Reading mutations in a nanobody against a LytTR domain

The target is a LytTR family DNA-binding domain-containing protein from Cyclobacteriaceae.

Target sequence: MPVSKIYLLESVGNYVRVFYENQQPLLHKSLTYLEQKLPEDLFFRANRQYMFNLDFISQIEPYFNSTLLIVMKSGHKIDLSQRQSAKFREITGV

Starting nanobody, numbered sequentially rather than by an antibody scheme: QVQLQESGGGLVQAGGSLRLSCAASGSSEYFYAMGWYRQAPGKQREFVAISFIINPIYAGSVKGRFTISRDNAKNTVYLQMNSLEPEDTAVYYCNVVSRRVLYWGQGTQVTVSA

Every structure and binding outcome here is computed, and none is measured.

What do F52Q in CDR2 and N95D and R100K in CDR3 do to the starting nanobody?

Prediction: Computed binding goes down sharply. Originally, F52 rests against target L54 and I57, N95 hydrogen-bonds to the target's T92 backbone, and R100 lies against target E40. The mutant cannot be placed reliably, so its contacts are unknown, though glutamine seems a poor partner for those hydrophobic residues.

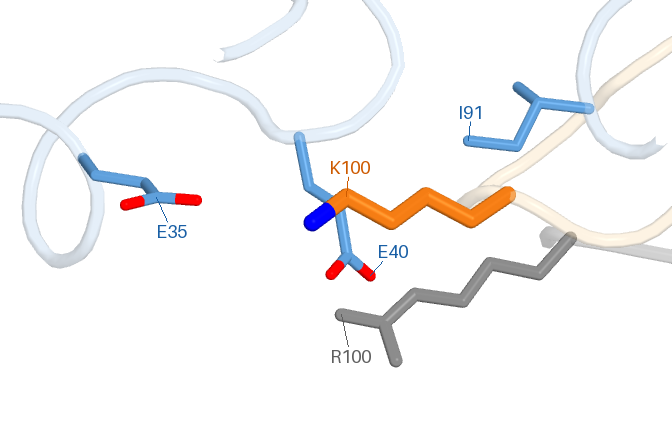
R100K near target E35, E40 and I91, with the old side chain gray, the new one orange and target residues blue. Here and below, any dashes link polar atoms that lie close in one sampled model; some don't hold up in repeat predictions, and the text doesn't count them.

How about Y32M in CDR1, with F52L and N95Y?

Prediction: The mutant is far inferior by the score. It removes the rings that meet target D41, L54 and I57, and puts a bulky one beside target T92. No dependable binding mode emerges to show which matters.

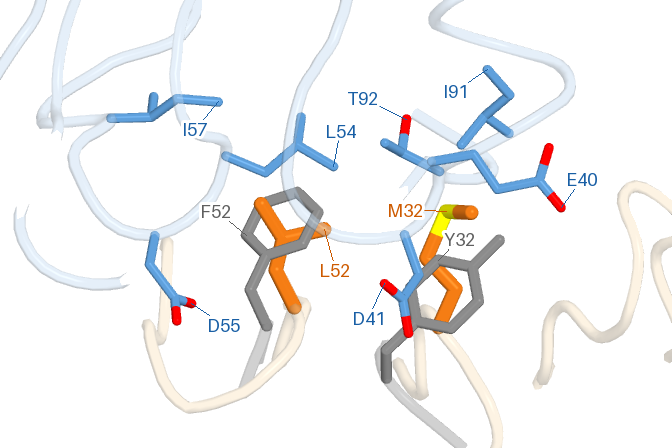
F52L and Y32M near target D41, L54 and I57.

What follows from Y32W, I53K, I57K and R100K?

Prediction: These are predicted to weaken binding greatly, and the complex is uncertain. In CDR2, I53 bonds through its backbone to target D55, while binder I57 touches target I57, S58 and I60. Lysine may be unwelcome on that largely hydrophobic patch.

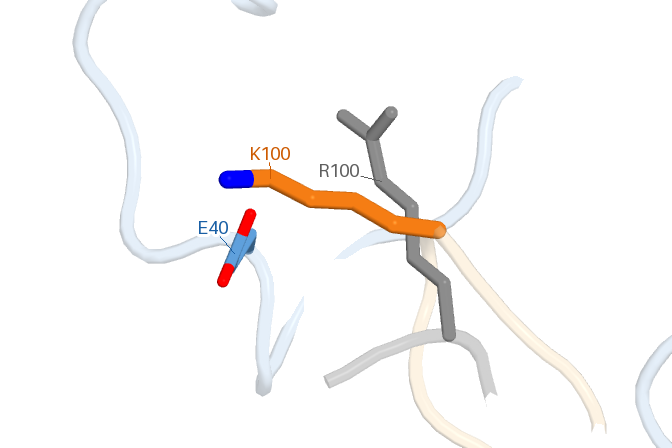
R100K beside target E40.

And I53V, N55L and R100S?

Prediction: Computed binding falls steeply, with no trustworthy placement. Binder N55 hydrogen-bonds to target K73 and the backbone of target D55 and I57. Leucine is similar in size but has no polar side-chain atoms, a plausible cost among these mutations.

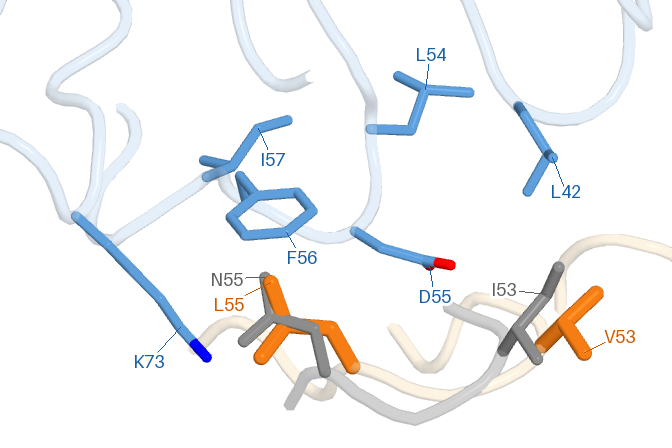
N55L and I53V near target L42, D55, I57 and K73.

Where do Y32I, I54L and N95D take the design?

Prediction: By the score, the mutant is inferior. I32 keeps contact with target D41 and adds L42, and binder L54 retains the backbone bond to target D55. But D95 loses the bond to target T92, perhaps because aspartate cannot donate to a backbone carbonyl. Binder L102 and W104 also leave target T92 and G93.

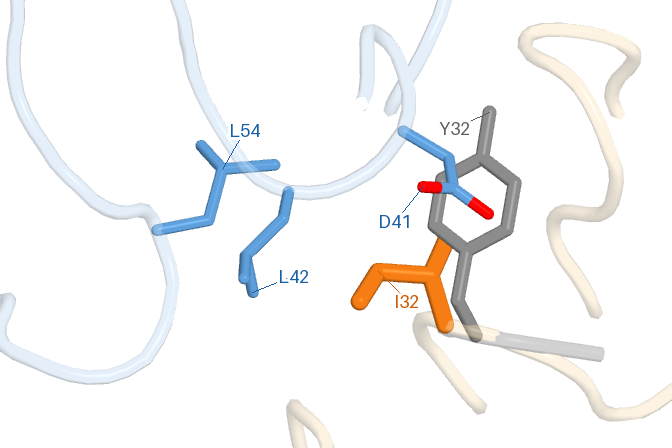
Y32I beside target D41, L42 and L54.

What happens with A33Q in CDR1, F52I in CDR2 and R99H in CDR3?

Prediction: Computed binding goes up. Positions 33 and 99 previously had no lasting contact. Now Q33 hydrogen-bonds to the target's T92 backbone, and H99 bonds to target E40 and, through its backbone, D41. I52 keeps target L54 while trading I57 for D55. The new polar contacts may outweigh the loss of N95's bond to target T92. This mutant becomes the incumbent.

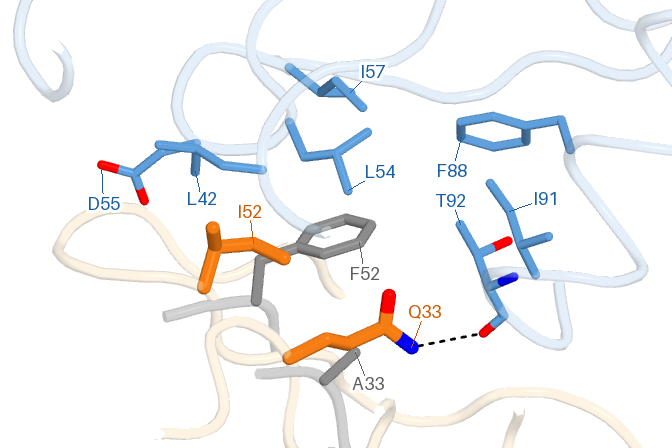
F52I and A33Q near target L54, D55, I91 and T92.

How does the incumbent respond to I52F, I57L, V97T and H99S?

Prediction: The combination is predicted to weaken binding markedly. T97 gains a hydrogen bond to the target's I91 backbone, and F52 and L57 largely preserve their predecessors' contacts. S99, however, loses hold of target E40 and D41, possibly because serine is too short.

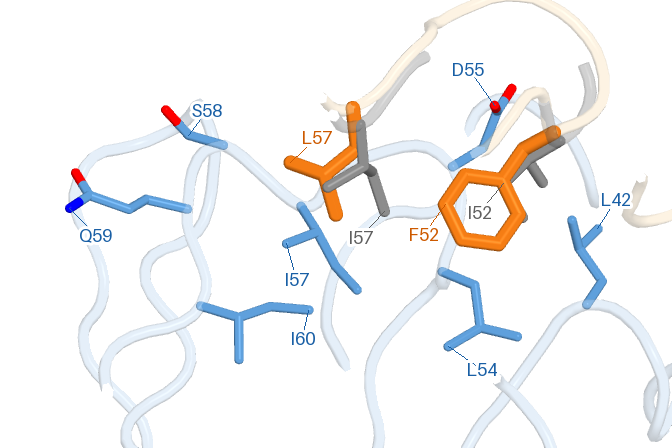
I57L and I52F near target L54, D55, I57 and I60.

What about P56T in CDR2, with I57L and V97T?

Prediction: This mutant is superior by the score and becomes the incumbent. Valine 97 only grazed the target, whereas threonine, similar in shape, has a hydroxyl and bonds to the target's I91 backbone. L57 keeps target I57 but loses I60, and position 56 stays out of contact. Q33 shifts to target L54 and the D41 backbone. Since I57L and V97T appear in both mutants, suspicion for the previous drop falls on I52F or H99S.

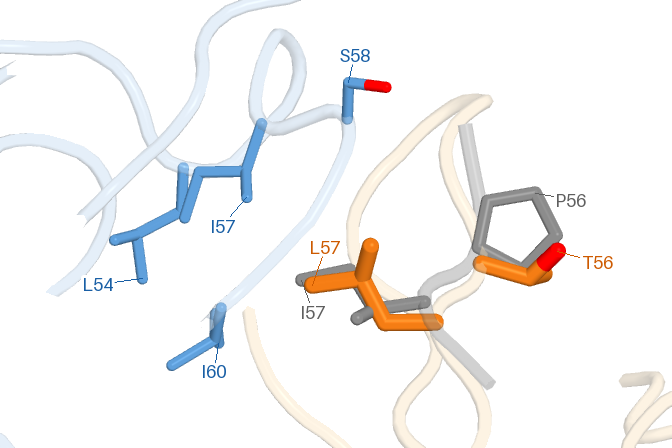
I57L and P56T near target L54, I57, S58 and I60.

What comes of Q33K, T97R and H99N?

Prediction: Computed binding drops a long way, and the model finds no convincing complex. The replaced residues bond to target D41, I91 and E40, respectively. Positive charge might seem suited to this acidic neighborhood, but lysine and arginine may not fit where shorter side chains reach the backbone.

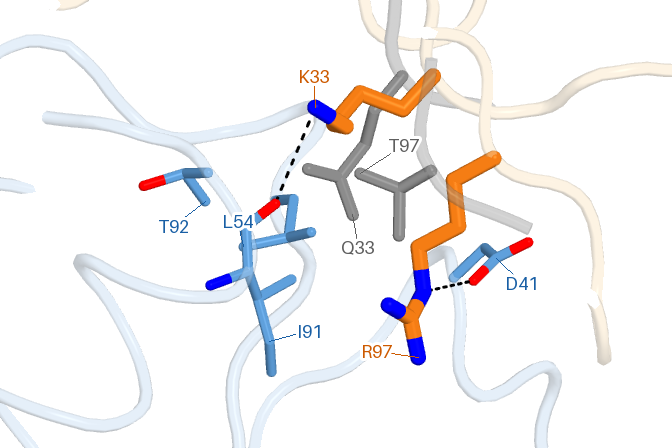
Q33K and T97R near target D41, L54, I91 and T92.

Suppose the mutations are N55Y, L57Q, R100M and L102S?

Prediction: The result is far inferior by the score, and its placement is unreliable. It gives up N55's amide at target D55 and K73, R100's salt bridge to target E40, and the leucines against target I57 and T92. Any of these could matter.

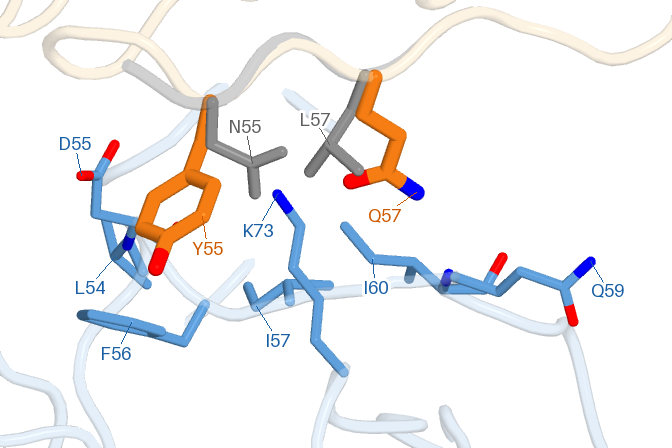
N55Y and L57Q overlaid on the incumbent's pose, near target D55, I57 and K73.

What is the effect of F31I in CDR1, I54T in CDR2, and S98L and L102F in CDR3?

Prediction: Together they are predicted to strengthen binding, and all are carried forward. T54 keeps its backbone bond to target D55 and adds a side-chain bond that isoleucine cannot make. F102 extends leucine's contact with target T92 to G93, where the lack of a side chain may leave room for a ring. Position 31 still makes no lasting contact, and 98 still only brushes target D41.

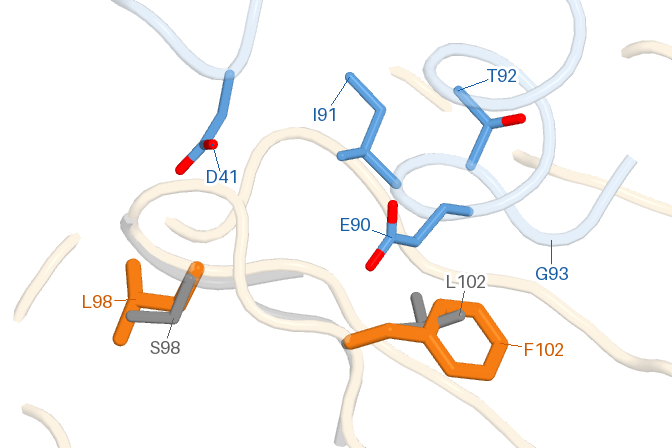
L102F and S98L near target D41, T92 and G93.

What if I53L accompanies the reversions H99R and F102L?

Prediction: Computed binding goes down. L53 still touches target L42 and D55 but loses the backbone bond to D55. R99 lacks histidine's bond to target E40, despite its favorable charge, and L102 no longer reaches target G93.

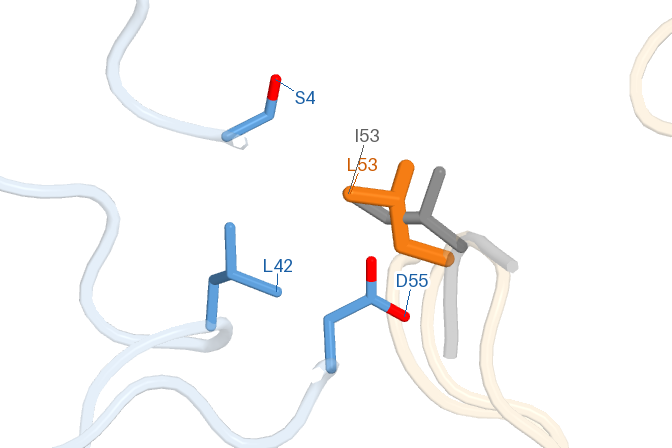
I53L beside target S4, L42 and D55.

How do Y32F, I53N and F102T fare?

Prediction: The score places this mutant well below the incumbent. F32 loses tyrosine's contact with target P39. N53 bonds to target D55 through its side chain but abandons L42, and little T102 only skims target E90 and I91. Lost hydrophobic coverage seems to outweigh the polar gain.

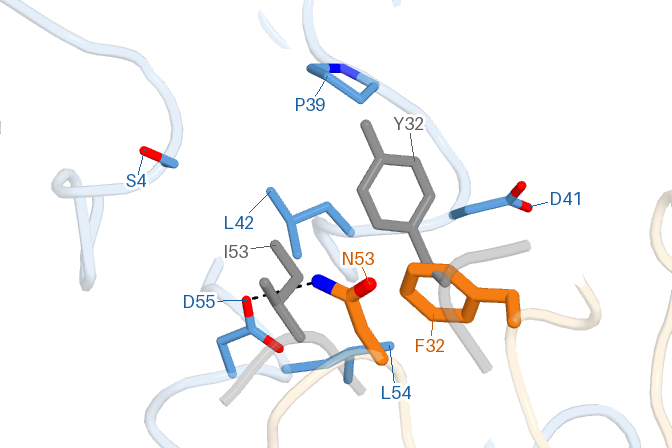
Y32F and I53N near target P39, D41, L42 and D55.

And L98Q, R100A and F102W, all in CDR3?

Prediction: A large weakening of binding is predicted. Q98 remains marginal. Arginine 100 lay along target E40 and I91 and bonded to the E40 and F43 backbone, while alanine keeps only the backbone bond to target D41. W102 gains target E90 and I91 but leaves T92, and the bonds from T97 to target I91 and H99 to target E40 disappear.

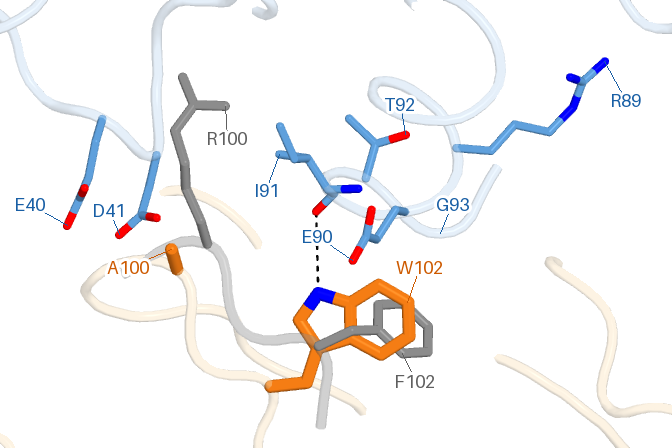
R100A and F102W near target E40, D41, I91 and G93.

What do Y32L, N95K and T97I bring?

Prediction: Computed binding is much lower. K95 gains a bond to the target's T92 backbone, but L32 loses target P39 and L42. I97, lacking a hydroxyl, cannot keep threonine's bond to target I91. H99 also lets go of target E40.

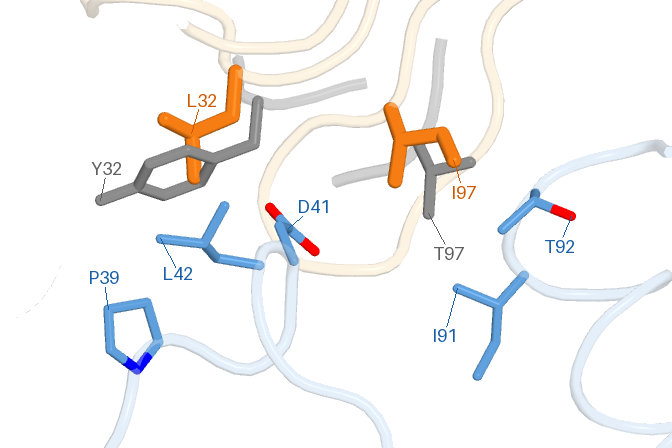
Y32L and T97I near target P39, D41, L42 and I91.

How does the design take I50G and I52V in CDR2, with T97V and R100G?

Prediction: It is greatly inferior by the score. G50 loses only a faint contact with target T92, and V52 still meets target L54 and D55. The likelier costs are in CDR3, where V97 forfeits the bond to target I91 and G100 retains only its backbone bond to target D41.

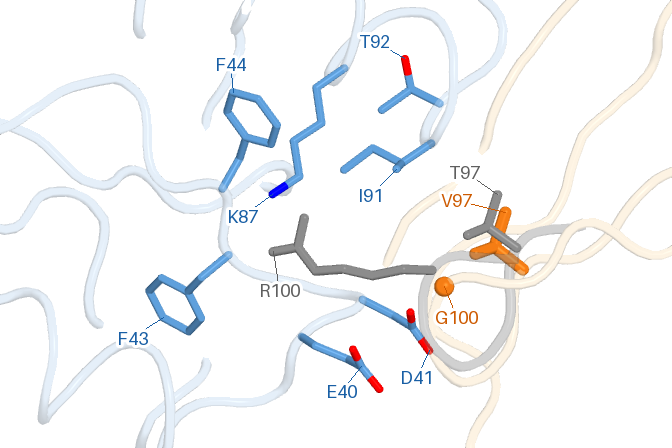
R100G and T97V near target E40, F43, K87 and I91.

The best design overall carries F31I, A33Q, F52I, I54T, P56T, I57L, V97T, S98L, R99H and L102F. It is far superior to the start by the score, with a confidently modelled interface.

Final sequence: QVQLQESGGGLVQAGGSLRLSCAASGSSEYIYQMGWYRQAPGKQREFVAISIITNTLYAGSVKGRFTISRDNAKNTVYLQMNSLEPEDTAVYYCNVTLHRVFYWGQGTQVTVSA

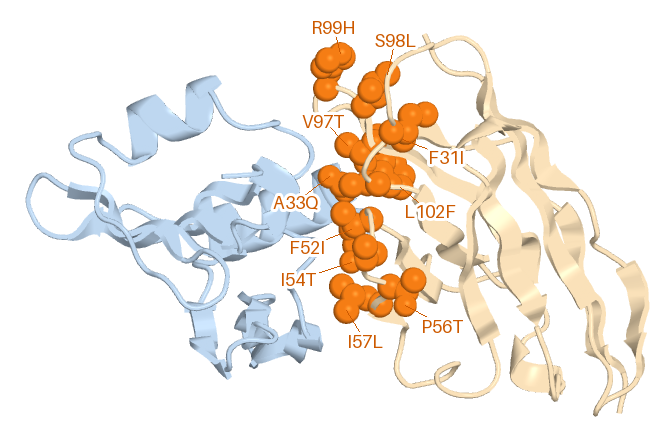
The final complex, with the target pale blue, the nanobody pale orange and side chains that differ from the start as orange spheres.

What does this target want? Mutations always came in groups, so individual preferences are inferences. Along target P39 to F43, the predictions favor tyrosine at binder position 32, glutamine at 33, histidine at 99 and a long arginine at 100. Around target L42, L54, D55 and I57, they favor aliphatic residues at binder 52, 53 and 57, with small hydrogen-bonding threonine and asparagine at 54 and 55. Along target I91 to V94, they favor a hydroxyl at binder 97 and phenylalanine at 102, with framework F47 against target V94.

The predictions discourage replacing binder Y32, I53, N55, N95 or R100, since every mutant that does so scores lower. They also argue against shrinking 102, removing the hydroxyl at 97, or adding lysine or arginine simply because the nearby target surface is acidic.